# Shaping a minibinder interface, substitution by substitution

The target is a pyridoxamine 5'-phosphate oxidase N-terminal domain-containing protein from Actinomycetes: MPLTSEQRQEFLAGPQLASLAVTGLDGRGPLTVPIWYQYRPGDELWVITGAESQKLRHIQAAGRFSLVAQRLEPTVRYVSVEGPVTRIEPMSEAQSREMAARFLPAASVEGYLRAAEQFGEQVVVFMRPEHWLSADLGSPGQP

The starting design is a 65-residue minibinder: MSRRQRRLQRILEKFRRQAKGSSREAKETARQVFINGQAYNDDGEPSEAMLDFFDEFVDRNFPER

Predicted starting complex, target first:
């Protein structure tokens, strides 16, 4: 069953396993990769990627991307969202920490941030969610 | 397979061994950490610093008994 608008926004607001997809270059199929993301209901969705990454080159060329978030428990659920990139800005320390704290246990955040200093220049890419697709498929393991 | 890829595989093998018996939620959190695309270059290789983090993450969150 499709989710309501409130349900799909609430689902994305949690730290879900997600993949990004963006139009390929030179006639190739989409670039699709796992990625951490941040979303608050009513706000733009954002991701972090390297300033010289393949991801960013594809995103800049297309001007938009898709993200699908999913879970298997307690019910199988996915939310896919797609829309235009609205801005790209250098990543701040606060943004890096916010993303890390979202996906990591608290005790591991500082160690991650130290390791992340070796990533080189990072940018934050914001996308306005325009087109949504969602389903809840129920519990996979319940008789 | 490169030296960094071999080290990553050893860390993942340690994870599988030490996470045996951990909750489904804890293991799922770890998988979200390992699959973070920001940690990998375009060739799919993490930096030495990120490998150090992954190794410590496993030890901290899934310690040997």
């Amino acid at each position: 069953m499709p989710l309501t608008s409130e349900q799909r926004q609430e689902f994305l607001a949690g730290p879900q396993l997600a993949s990004l997809a963006v139009t390929g270059l030179d006639g190739r199929g989409p670039l699709t990769v796992p990625i951490w993301y941040q979303y608050r209901p009513g706000d733009e969705l954002w991701v972090i990627t390297g300033a010289e990454s393949q991801k960013l080159r594809h995103i800049q060329a297309a001007g938009r991307f898709s993200l699908v978030a999913q879970r298997l428990e307690p019910t199988v659920r996915y939310v896919s969202v797609e829309g235009p990139v609205t801005r790209i800005e250098p990543m701040s320390e606060a943004q890096s920490r916010e993303m890390a704290a979202r996906f990591l246990p608290a005790a591991s955040v500082e160690g991650y941030l130290r390791a992340a200093e070796q990533f080189g220049e990072q940018v934050v890419v914001f996308m306005r969610p325009e087109h949504w697709l969602s389903a809840d498929l129920g519990s996979p393991g319940q008789p | 397979m490169s030296r960094r890829q071999r080290r990553l595989q050893r860390i993942l093998e340690k994870f599988r061994r030490q996470a045996k018996g951990s909750s489904r939620e804890a293991k799922e959190t770890a998988r979200q950490v390992f699959i973070n695309g920001q940690a990998y270059n375009d060739d799919g290789e993490p930096s030495e610093a990120m490998l150090d983090f992954f190794d410590e993450f496993v030890d901290r969150n899934f310690p040997e008994r």

The binder's helix 3 lays A49, M50, F53 and F57 along a largely helical stretch of the target, from L104 to F119. Helix 2 and the following loop reach target P34, W36, F103 and their neighbours, with salt bridges to target R57 and E73.

All structures and outcomes here come from computation, not from experiment. Each variant is compared with its parent, the best design so far, and is carried forward only if it improves on it.

## 1. F53->Y

Should F53->Y be adopted, the target is predicted to be held far more weakly. This helix 3 ring keeps target G111 and Y112 but trades L104 and S108 for A115. The added hydroxyl probably fits poorly against this largely nonpolar surface.

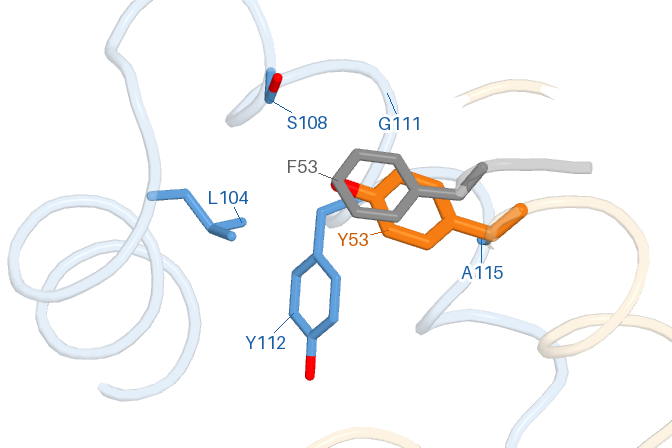
F53->Y, with the old side chain in gray, the new one in orange, and target L104, S108, G111, Y112 and A115 in blue. The close-ups each come from a single predicted structure, whose polar contacts are dashed; a bond that most other predictions lack is treated as absent in the text.

## 2. N36->L

The N36->L variant, set against the parent, is a weaker binder in the prediction. In the loop, leucine rests against target P34, I35 and W36 but cannot make asparagine's hydrogen bond to Y112. The pose shifts, and binder Q32 loses its backbone bond to target W36. The extra packing apparently does not cover these losses.

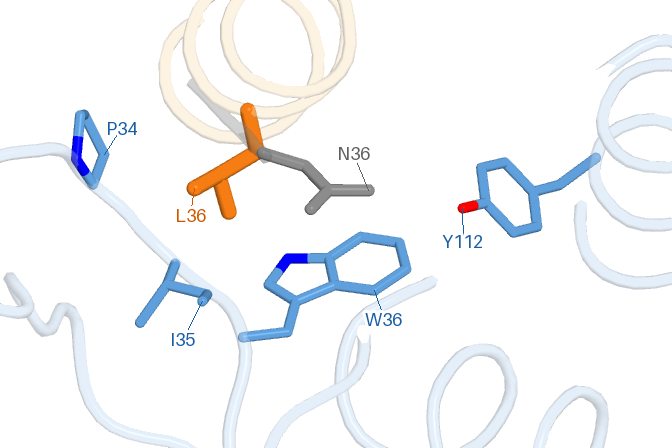
N36->L beside target P34, I35, W36 and Y112.

## 3. Y40->Q

The thing to know about Y40->Q is that it strengthens the modelled interaction. The loop tyrosine has no lasting contact, whereas glutamine lies against target W36 and I48 and hydrogen-bonds to Y112. The pose shifts, giving binder Q32 and N36 bonds to the backbone of target F103 and A18, respectively. A slimmer, more flexible side chain may help the loop settle. This variant becomes the parent.

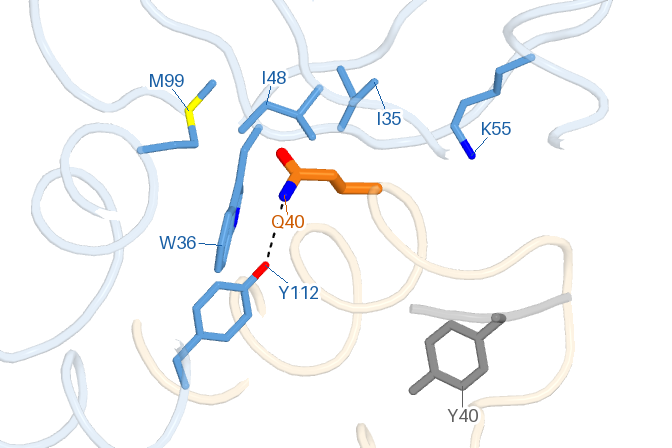
Y40->Q among target W36, I48, K55 and Y112, with the old binder laid onto the new pose.

## 4. I35->L

The interaction made by the I35->L variant is predicted to lose strength against the parent. Both isomers meet target P34 from helix 2, so the local contact does not explain the result. Elsewhere, binder Q32 loses its hydrogen bonds to target W36 and F103, which may contribute.

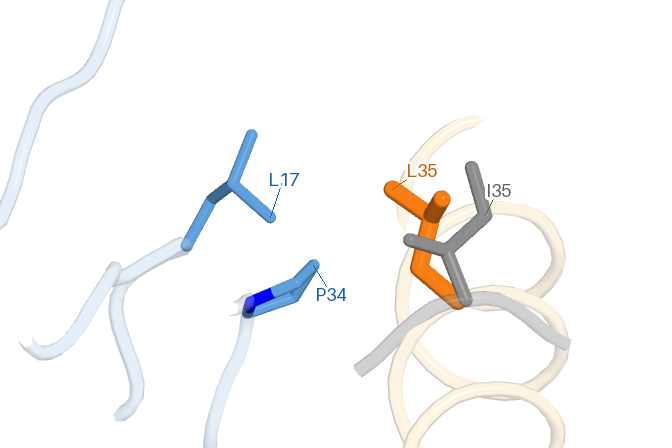
I35->L beside target L17 and P34.

## 5. Q32->S, I35->L and S47->P

Bearing Q32->S, I35->L and S47->P, the binder is expected to bind with about unchanged strength. In helix 2, S32 replaces glutamine's bonds to target W36 and F103 with one from its own backbone to W36, while L35 stays on target P34. In the loop, S47 only grazes target F119, but proline packs against both Q118 and F119. Gains and losses may cancel.

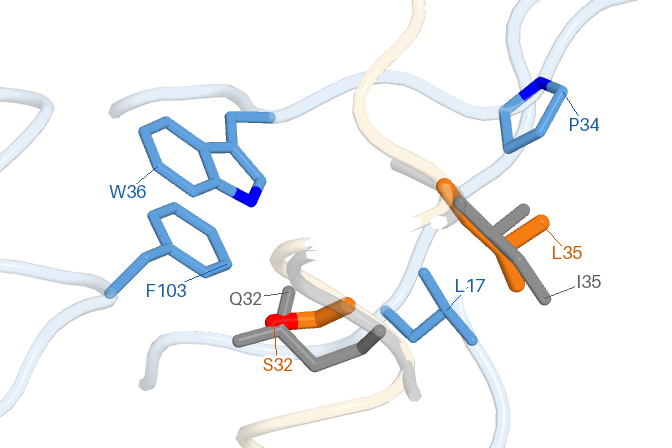
Q32->S and I35->L with target L17, P34, W36 and F103.

## 6. I35->L, N36->Q and N41->M

Should I35->L, N36->Q and N41->M be adopted, the target is expected to be held more weakly. Binder L35 scarcely reaches target P34, and the longer Q36 bonds to the target backbone at W36 instead of A18 and I35. In the loop, M41 gives up asparagine's hydrogen bond to target Y112 and most of its contact with F119. No one substitution can be singled out.

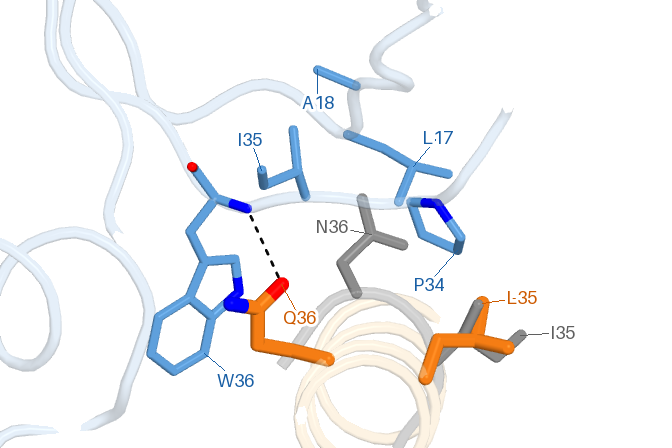
N36->Q and I35->L with target L17, A18, P34, I35 and W36.

## 7. N36->V, G37->W and M50->L

The variant with N36->V, G37->W and M50->L is computed to be a far weaker binder than the parent, and it takes a different pose. V36 meets target W36 and Y112 but lacks asparagine's bonds to the target backbone. Binder G37 only brushes target W36, while its bulky replacement lies on F119, the residue that helix 3 releases when M50 becomes leucine. Tryptophan may force the loop out of a shape that glycine allows, though its effect is not isolated.

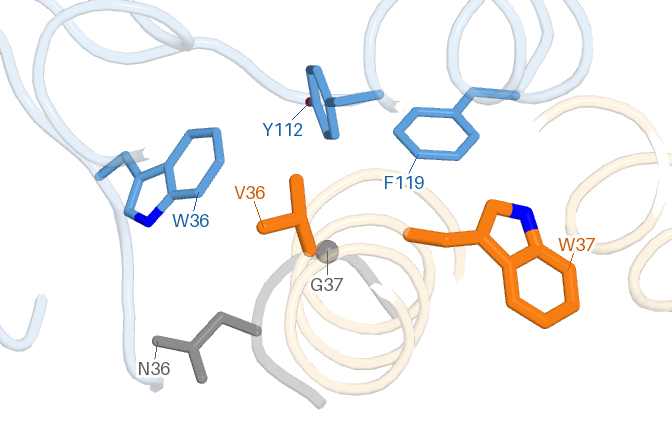
N36->V and G37->W with target W36, Y112 and F119, the old binder laid onto the new pose.

## 8. N61->L

The thing to know about N61->L is that it greatly weakens the predicted interaction. This helix 3 asparagine hydrogen-bonds to target S108, whereas leucine has no polar side-chain group and only skims P105. The bond plausibly helps locate the end of the helix.

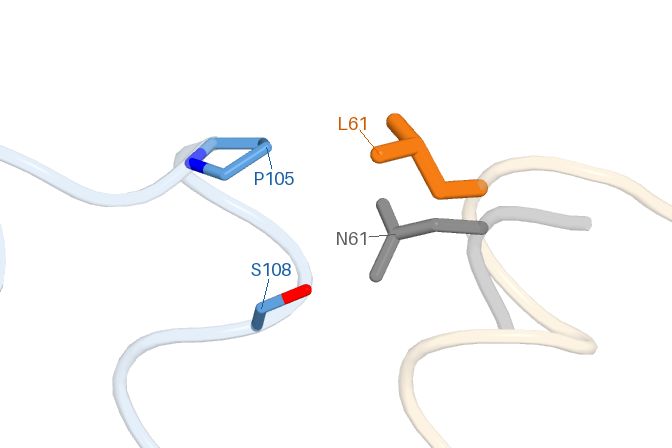
N61->L beside target P105 and S108.

## 9. F57->Y

The modelled interaction of the F57->Y variant loses strength against the parent. Either ring sits on target P105 and S108 from helix 3, so these contacts offer no explanation. Farther away, binder T29 leaves target P105, and binder Q32 loses its bonds to target W36 and F103, suggesting an indirect cost.

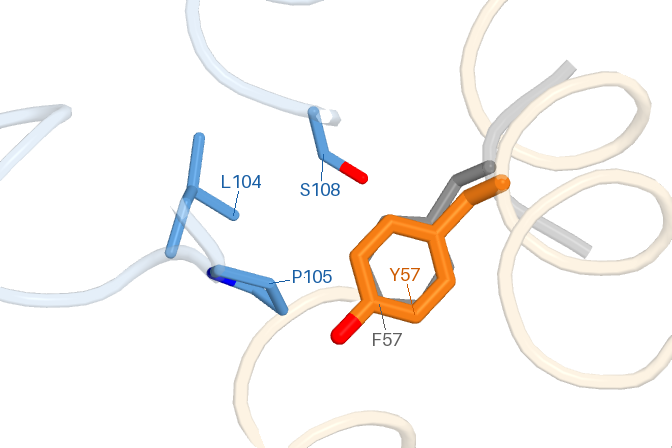
F57->Y beside target L104, P105 and S108.

## 10. R24->E, G37->A and S47->P

Bearing R24->E, G37->A and S47->P, the binder is predicted to bind far less strongly. Reversing the charge at position 24 in helix 2 removes the salt bridge to target E73 and may add repulsion. A37 swaps a faint contact with target W36 for faint ones with Y112 and F119, and P47 loses even serine's light touch on F119. The damage cannot be divided among the three.

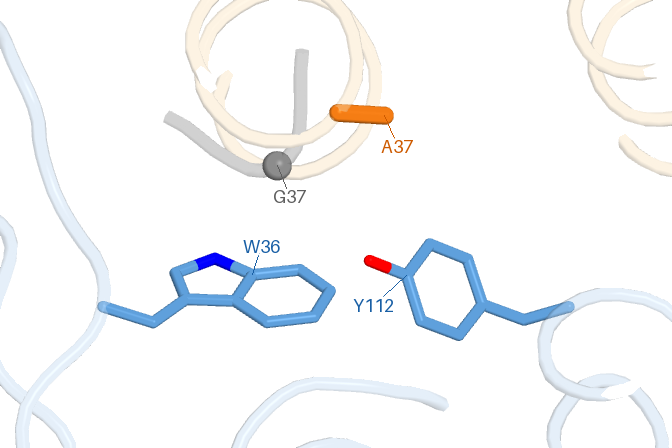
G37->A beside target W36 and Y112.

## 11. N41->K, D43->Q and N61->M

Should N41->K, D43->Q and N61->M be adopted, the computed hold on the target is far weaker. Both loop positions disengage: N41 had met target Y112 and F119, while D43 had met S53 and Q54 and formed a salt bridge with K55. M61 trades the hydrogen bond to target S108 for contact with P105. Losing several polar links at once is a likely cause.

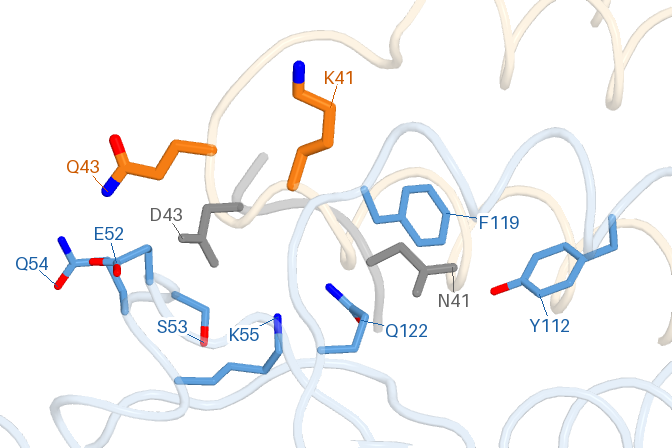
D43->Q and N41->K with target S53, Q54, K55, Y112 and F119.

## 12. N61->G

The N61->G variant, set against the parent, is a far weaker binder in the model. The bond to target S108 disappears, no steady contact replaces it at this position, and the pose shifts. Glycine may loosen the helix, but helix-friendly leucine also fares badly here, so the missing hydrogen bond is the simpler inference.

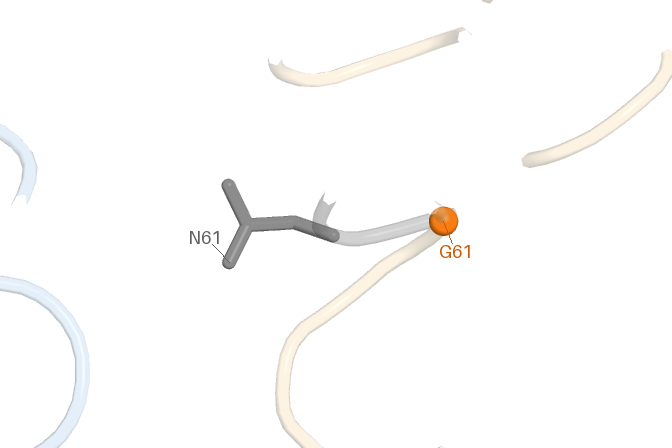
N61->G, with the old binder laid onto the new pose and no target residue near enough to draw.

## 13. Q32->S, V33->L and S47->P

The thing to know about Q32->S, V33->L and S47->P is that together they strengthen the predicted interaction. In helix 2, V33 reaches only target L104, whereas the longer leucine spans W36, L104 and Y112. S32 drops the bond to target F103 but bonds to W36 through both backbone and side chain. P47 turns a glancing contact into packing on target Q118 and F119.

Variant 5 shares Q32->S and S47->P without a gain, which points toward L33, although that variant also carries I35->L. All three substitutions join Y40->Q in the new parent.

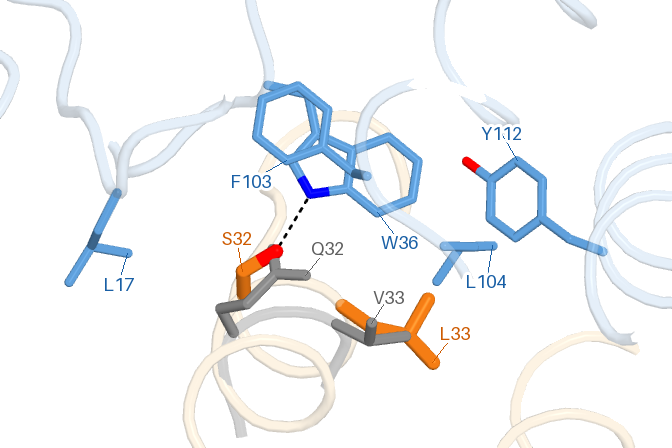
Q32->S and V33->L with target L17, W36, F103, L104 and Y112.

## 14. T29->R, I35->L and F57->Y

The interaction made with T29->R, I35->L and F57->Y is expected to keep roughly the parent's strength. In helix 2, T29 only grazes target F103 and P105, while arginine rests on P105. L35 retains target P34, and Y57 adds target L104 to P105 and S108. The added contacts bring no clear benefit.

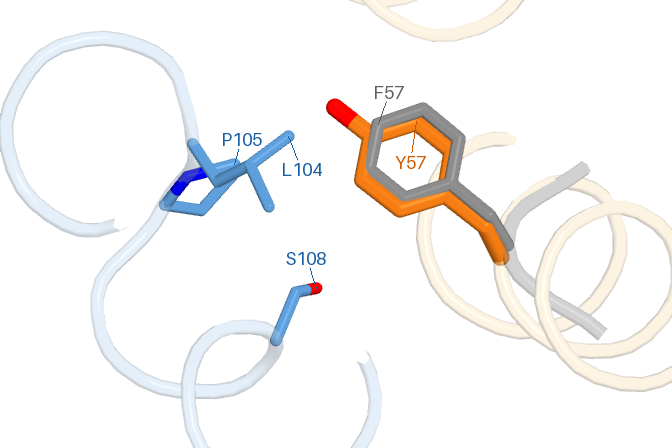
F57->Y in this variant, with target L104, P105 and S108.

## 15. F57->Y

Bearing F57->Y alone, the binder shows about unchanged predicted strength. Tyrosine again keeps target P105 and S108 and adds L104. The same substitution is costly in variant 9, perhaps because that parent relies on bonds from binder Q32, which has since been replaced. A substitution's effect can depend on its background.

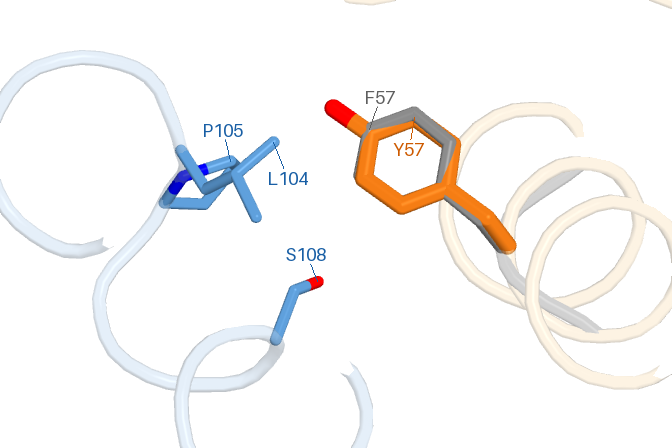
F57->Y next to target L104, P105 and S108.

## 16. S32->Q, L33->V and Q40->Y

Should S32->Q, L33->V and Q40->Y be adopted, the target is predicted to be held far more weakly. All three restore starting residues. Q32 exchanges the hydrogen bonds to target W36 for contact with L17, and V33 keeps target L104 but loses W36 and Y112. Y40 lies on target F119, whereas the parent's Q40 merely brushes K55. The lost grip around target W36 probably outweighs that gain.

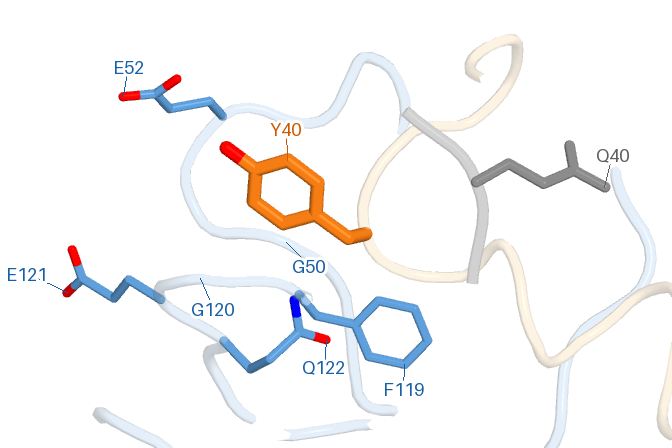
Q40->Y with target E52, F119 and Q122, the old binder laid onto the new pose.

## 17. T29->I, L33->F and F53->L

The variant with T29->I, L33->F and F53->L is modelled as a far weaker binder than the parent. I29 firms up the contact with target P105, but F33 loses target W36, and L53 keeps target Y112 and A115 while losing S108 and G111. Binder P47 and M50 also shed packing. The effects are not separable, but they suggest that shape matters as well as hydrophobicity.

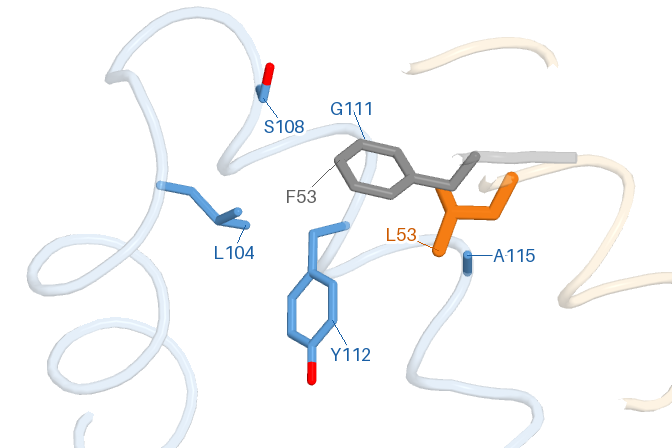
F53->L with target L104, S108, G111, Y112 and A115.

## What this target wants from a binder

The best design is variant 13, which carries Q32->S, V33->L, Y40->Q and S47->P: MSRRQRRLQRILEKFRRQAKGSSREAKETARSLFINGQAQNDDGEPPEAMLDFFDEFVDRNFPER

It is predicted to bind far more strongly than the starting design, and its interface is modelled with confidence.

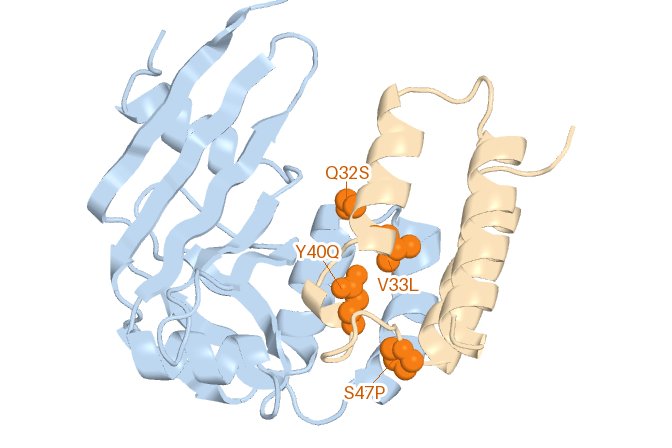
The final complex, with the target in pale blue, the binder in pale orange and the side chains that differ from the start as orange spheres.

The predictions favor a closely fitted nonpolar core. On helix 2, this means leucine at 33 bridging target W36, L104 and Y112, beside a serine at 32 that hydrogen-bonds to W36. On helix 3, it means phenylalanine at 53 and methionine at 50 against the target helix around Y112 and A115, with the loop's proline 47 extending the contact to target Q118 and F119.

Around this core, they favor glutamine over tyrosine at binder position 40, and asparagine at 36 and 61. Every variant replacing N61 fares far worse, although its bond to target S108 is not among the final design's main contacts. Keeping binder R24 opposite target E73 also looks prudent, as does keeping the loop's G37, N41 and D43, but these, like positions 32, 33, 47 and 50, are tested only in combinations.

The predictions argue against tyrosine at binder position 53, nonpolar replacements for the hydrogen-bonding asparagines and, less certainly, bulk at 37 or a negative charge at 24. Leucine at 35 and tyrosine at 57 are at best tolerated.